# Reshaping a minibinder against a polyketide cyclase

The binder covered a surface of a Nocardiopsaceae polyketide cyclase where a helix lay beside loops and strands. Aromatic and small nonpolar side chains formed a patch there, bordered by acidic and basic residues.

Target sequence: MRLTRRTGLPEGLRSRISLQRGERVLAVTGGGADAALVATDRALHLPDGHAVPWEHIDRARWTEEGLTFTEEGHGRRVFGVEDPGRLAEVVYERVTATIVVSRHVPLEGGGEDGEGFRLVARRPPGGTDVSWQVHVDEGVDPQDPRVAALAGPELAALRAQMGV

Starting 79-residue minibinder: MEELEKLKELVLEIVRKEKGEKEAEEVLREYEEYVKRKGERKAGTGLIHLLMNYDFDELDRSDLRRAIKLYRRMRERNQ

Every structure and every effect on binding described here was computed rather than measured.

At the start, the binder's third helix lay against target Trp62 and Pro84. The following loop reached target Tyr92, Thr96 and Arg118, and the fourth helix met target Glu89 and Tyr92. Each round altered the working design, meaning the best binder so far.

## Round 1: p.Glu58Lys and p.Arg61Ile

In the computational screen, p.Glu58Lys with p.Arg61Ile was predicted to weaken binding, and the pair was dropped. In the binder's loop, Arg61 had rested against target Thr96, while Glu58 had no steady partner. The variant could not be placed reliably on the target, so neither the charge reversal nor the lost arginine could be singled out.

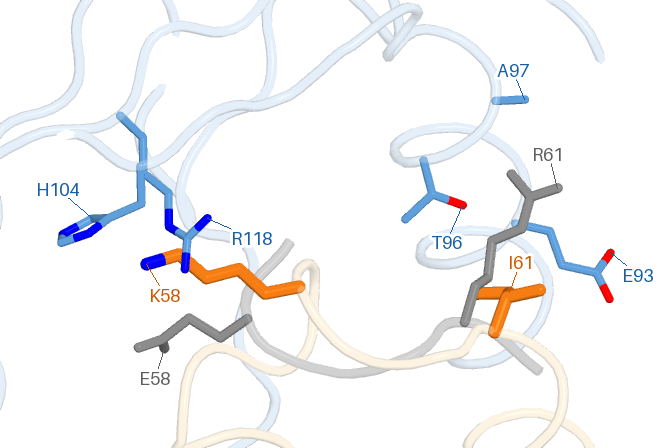
Changes p.Glu58Lys and p.Arg61Ile, overlaid on the earlier pose near target Thr96 and Arg118, with old side chains gray, new ones orange and target residues blue. In every panel, a dashed line is a polar contact in that particular model; only those that persist from model to model count as bonds in the text.

## Round 2: p.Tyr34Phe and p.Asp57Gln

Predicted engagement of the target by the p.Tyr34Phe and p.Asp57Gln variant waned, so the starting design stayed. Binder Tyr34, in the second helix, had touched target Glu64. Loop residue Asp57 had formed a hydrogen bond with target Ser102 and a salt bridge with target Arg118. Neutral glutamine cannot form that bridge, a plausible cost, although the variant's pose was uncertain and neither change was tested alone.

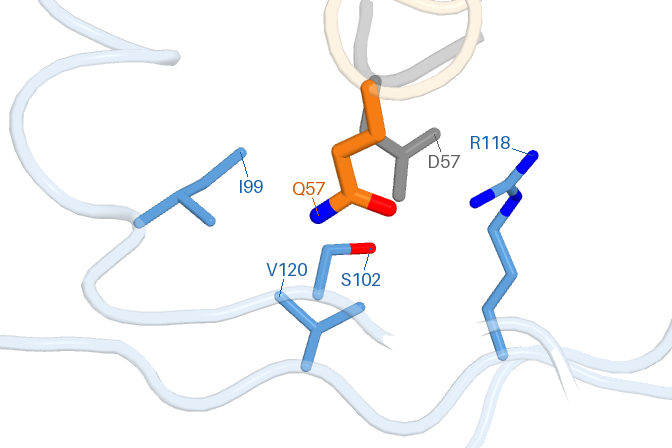
Change p.Asp57Gln, overlaid on the earlier pose near target Ser102 and Arg118.

## Round 3: p.Arg61Glu

Compared with the working design, the binder carrying p.Arg61Glu showed a loss of predicted affinity and was set aside. No dependable pose emerged. A carboxylate may have been a poor substitute for arginine beside target Thr96, with acidic target Glu93 nearby.

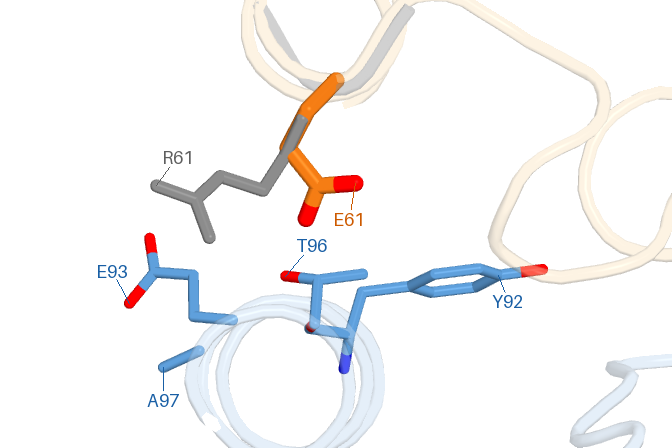
Change p.Arg61Glu, overlaid on the earlier pose near target Glu93 and Thr96.

## Round 4: p.Phe56Tyr and p.Leu64Val

In the modelled complex, p.Phe56Tyr with p.Leu64Val enhanced affinity, and both entered the working design. Binder Tyr56 kept the loop's contacts with target Tyr92, Val95 and Thr96 and added Ile99. In the fourth helix, binder Val64 met target Tyr92 as leucine had.

Binder Arg65 also gained a hydrogen bond to target Thr96, while losses included a backbone hydrogen bond between binder Met52 and target Trp62. The interface appeared to have resettled, and neither change could be credited alone.

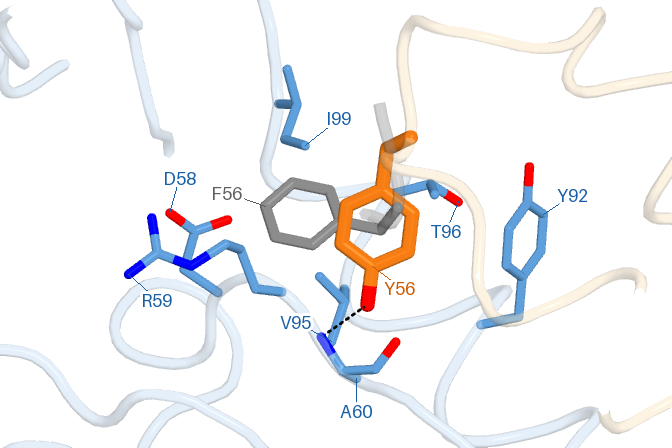
Change p.Phe56Tyr among target Tyr92, Val95, Thr96 and Ile99.

## Round 5: p.Val64Leu and p.Arg65Tyr

If p.Val64Leu and p.Arg65Tyr were introduced, binding was expected to weaken, so neither was kept. Both fourth-helix positions had leaned on target Tyr92, and binder Arg65 had bonded to target Thr96. Losing that hydrogen bond may have mattered, but without a trustworthy pose the cause remained open.

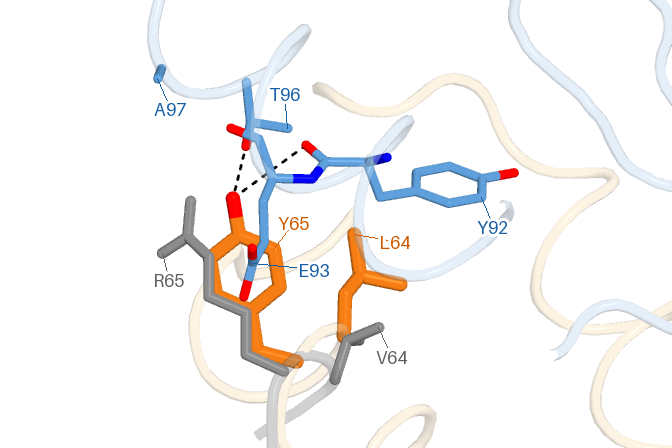
Changes p.Val64Leu and p.Arg65Tyr beside target Tyr92 and Thr96.

## Round 6: p.Val64Pro

Computed binding after p.Val64Pro was weaker, and valine stayed. Proline still touched target Tyr92, so the contacts did not explain the loss. Because proline lacks a backbone amide hydrogen and restricts the chain, it probably disturbed the binder's fourth helix.

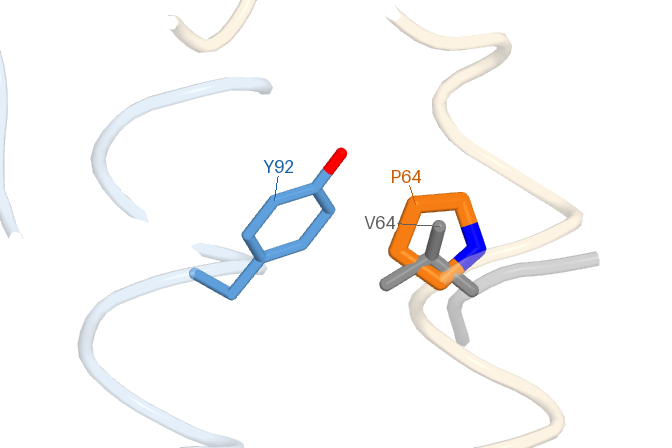
Change p.Val64Pro beside target Tyr92.

## Round 7: p.His49Leu

In the screen, p.His49Leu was predicted to strengthen binding greatly, and it was carried forward. From the binder's third helix, histidine had contacted target Trp62 and Thr63, whereas leucine lay against target Trp62 and Pro84. Those two rings offer largely nonpolar faces, which probably suited an aliphatic side chain better than a polar imidazole that is costly to remove from water.

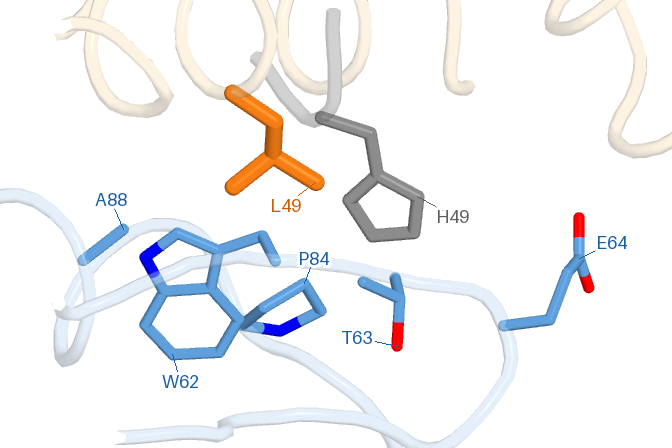
Change p.His49Leu near target Trp62, Thr63 and Pro84.

## Round 8: p.Thr45Asn and p.Leu49Tyr

With p.Thr45Asn and p.Leu49Tyr in the third helix, modelled engagement waned, and the pair was discarded. Binder Thr45 had grazed target Pro84 and Gly85, and asparagine only brushed target residues 82 to 84. Binder Tyr49 retained target Trp62 and Pro84 and extended to Thr63 and Glu64. Its bulkier, more polar ring may have fitted less well despite that reach, although the asparagine could also have contributed.

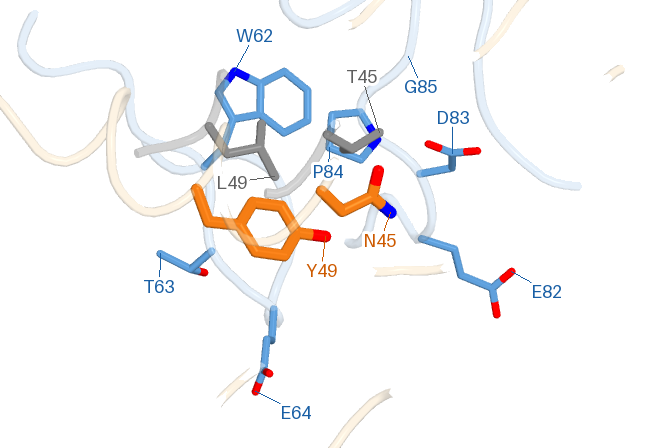
Changes p.Thr45Asn and p.Leu49Tyr near target Trp62, Glu64 and Pro84.

## Round 9: p.Arg37Leu and p.Arg61Tyr

Relative to the working design, the binder carrying p.Arg37Leu and p.Arg61Tyr showed a large loss of predicted affinity and was rejected. Leucine removed the second helix's salt bridge to target Glu64. Tyrosine lay against target Thr96 and Ile99 but lacked arginine's hydrogen bond to the Thr96 backbone. The bridge from binder Asp57 to target Arg118 also disappeared. Together, these polar losses may have outweighed the added packing.

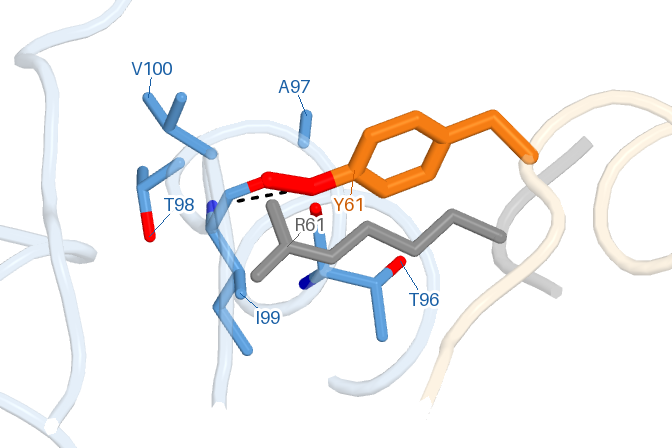
Change p.Arg61Tyr near target Thr96 and Ile99, with the old binder overlaid on the new pose.

## Round 10: p.Glu26Lys

In the modelled complex, p.Glu26Lys was an affinity-neutral change and was not retained. Neither side chain at this second-helix position made lasting contact with the target, which probably explained why reversing the charge mattered little.

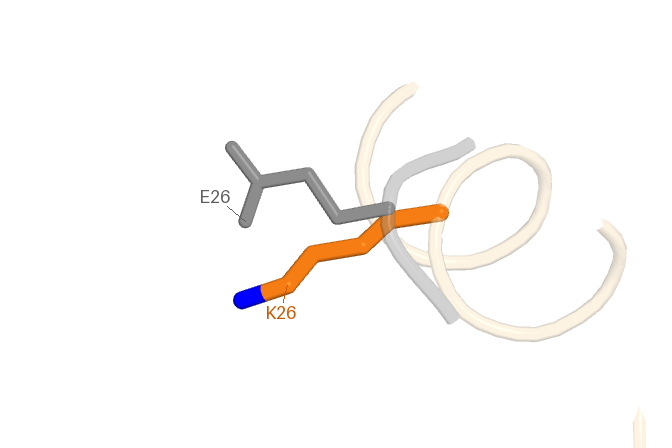
Change p.Glu26Lys, with no target residue close enough to be drawn.

## Round 11: p.Leu49Met and p.Arg61Leu

If p.Leu49Met and p.Arg61Leu were introduced, binding was expected to stay about the same, so the working design stood. Methionine, also nonpolar, preserved the contacts with target Trp62 and Pro84. Binder Leu61 gave up the hydrogen bond to target Thr96 but rested against that residue and target Ile99. Arginine thus seemed replaceable in this setting, although opposing effects of the two changes could have cancelled.

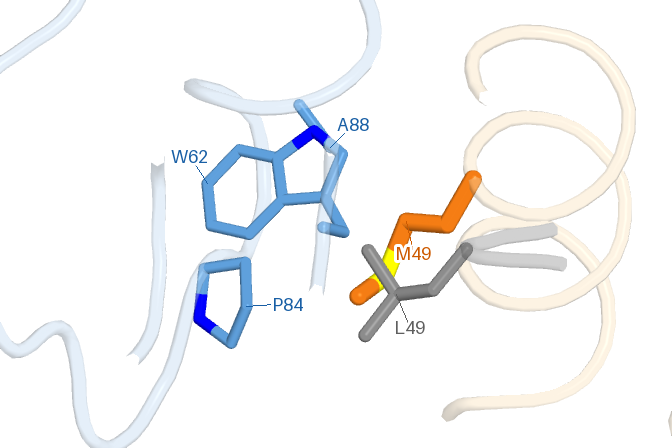
Change p.Leu49Met near target Trp62, Pro84 and Ala88.

## Round 12: p.Val64Tyr

Predicted binding after p.Val64Tyr was about the same, and valine remained. The larger ring met only target Tyr92, as valine had. Meanwhile binder Ile68 lost touch with target Tyr92, and binder Tyr71 with target Gly85, so the extra bulk apparently brought no net benefit.

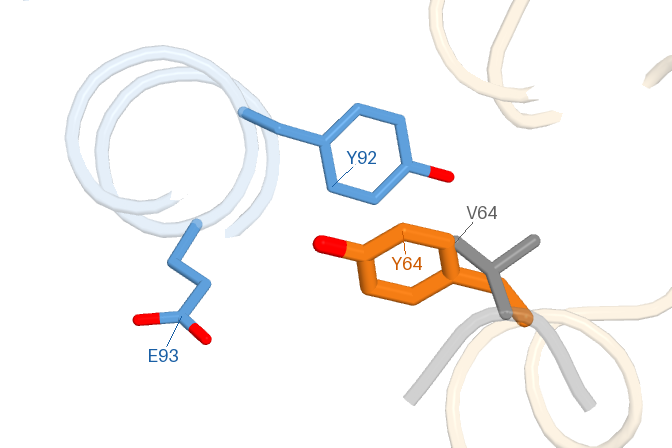
Change p.Val64Tyr beside target Tyr92 and Glu93.

## Round 13: p.Arg37Val

In the screen, p.Arg37Val was predicted to leave binding essentially unchanged and was not adopted. Valine lost the salt bridge to target Glu64 and found no other partner. That bridge therefore seemed dispensable, which suggested, without proving it, that p.Arg61Tyr had caused most of the loss in round 9.

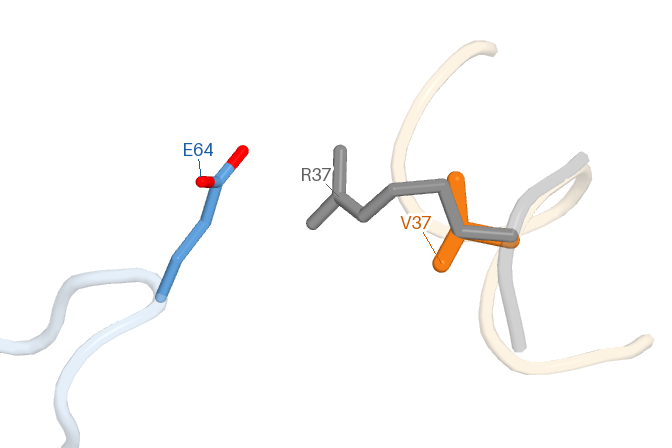
Change p.Arg37Val near target Glu64.

## Round 14: p.Lys42Arg and p.Met52Asn

Computed engagement by the p.Lys42Arg and p.Met52Asn variant waned, and both changes were dropped. In a binder loop, Lys42 had only skimmed target Asp83, whereas arginine formed a salt bridge and a hydrogen bond with target Glu82. In the third helix, binder Met52 had covered target Ala88 and Tyr92. Asparagine touched target Trp62 and Tyr92 and bonded to the Ala88 backbone. Placing an amide in this nonpolar patch may have cost more than the new bonds returned, though it was not tested alone.

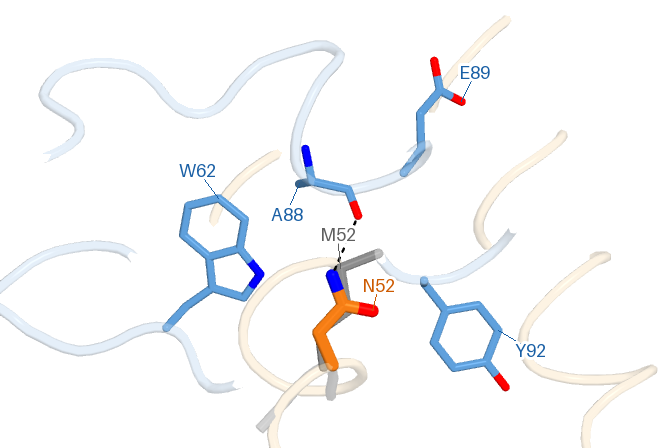
Change p.Met52Asn among target Trp62, Ala88 and Tyr92.

## Round 15: p.Met1Ser and p.Met52Ile

Compared with the working design, the binder carrying p.Met1Ser and p.Met52Ile gained predicted affinity and replaced it. The binder's first residue had no steady target contact in either form. Binder Ile52 kept target Ala88 and Tyr92 and added Trp62. Asparagine had reached the same residues, so nonpolar packing was the likelier explanation, although a contribution from the serine could not be excluded.

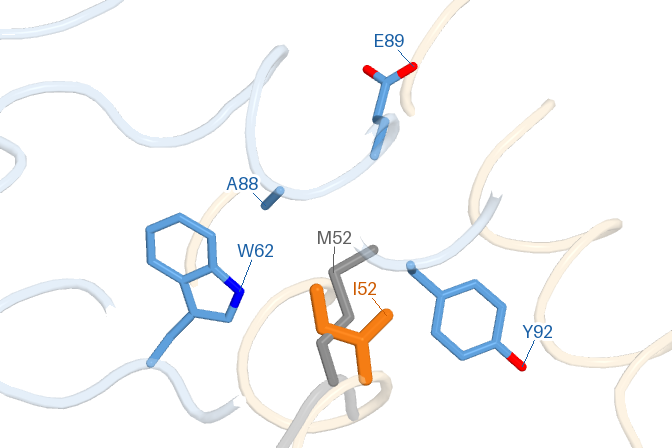
Change p.Met52Ile among target Trp62, Ala88 and Tyr92.

## Round 16: p.Asp55Tyr

In the modelled complex, p.Asp55Tyr was an affinity-enhancing change and was kept. This loop aspartate had formed salt bridges with target Arg61 and Arg118, whereas tyrosine merely brushed target Tyr92 and Thr96. However, neighbouring binder Tyr56 left target Ile99, settled against target Ala60 and Trp62, and formed a hydrogen bond with the latter. The benefit was therefore probably indirect, arising from a rearranged loop.

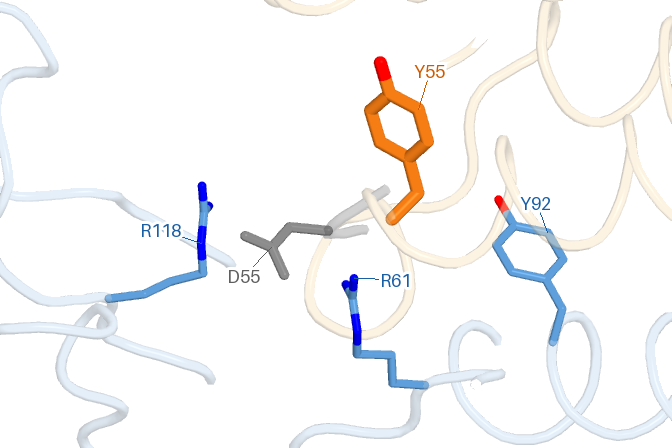
Change p.Asp55Tyr near target Arg61, Tyr92 and Arg118.

## The resulting design

The best design combined p.Met1Ser, p.His49Leu, p.Met52Ile, p.Asp55Tyr, p.Phe56Tyr and p.Leu64Val. It was predicted to bind far better than the starting design, with a confidently modelled interface.

Final sequence: SEELEKLKELVLEIVRKEKGEKEAEEVLREYEEYVKRKGERKAGTGLILLLINYYYDELDRSDVRRAIKLYRRMRERNQ

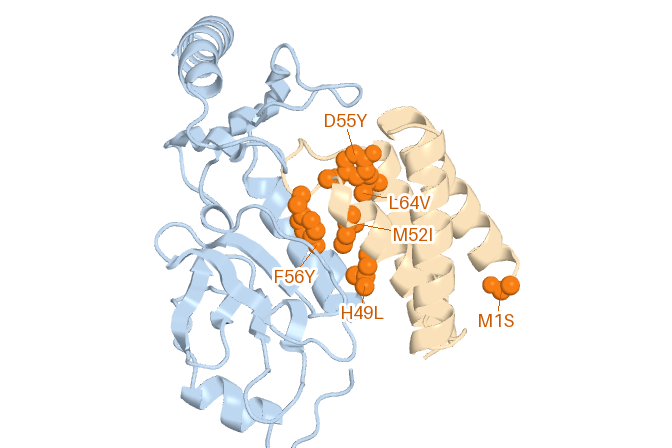
The whole final complex, with the target pale blue, the binder pale orange and the changed side chains as orange spheres.

## What this target wants from a binder

The predictions favored nonpolar cover over target Trp62, Pro84, Ala88 and Tyr92. Leucine at binder position 49 had the clearest support, and methionine appeared tolerable. Binder Ile52, Tyr56 and Val64 also served this patch, though each arrived with a second change. Tyrosine was preferred to aspartate at binder position 55, even at the expense of salt bridges.

Around that patch, the favored design matched charges. Binder Asp57 and Glu58 paired with target Arg118, binder Arg72 and Arg75 with target Glu89, and binder Lys42 with target Asp83, although none of these binder residues was changed alone. Single changes at binder positions 26 and 37 mattered little.

The predictions disfavored proline at binder position 64 and glutamate at 61. Less certainly, since the evidence came from paired changes, they argued against tyrosine at binder positions 49, 61 or 65, a polar amide at 52, and removing the negative charge at 57.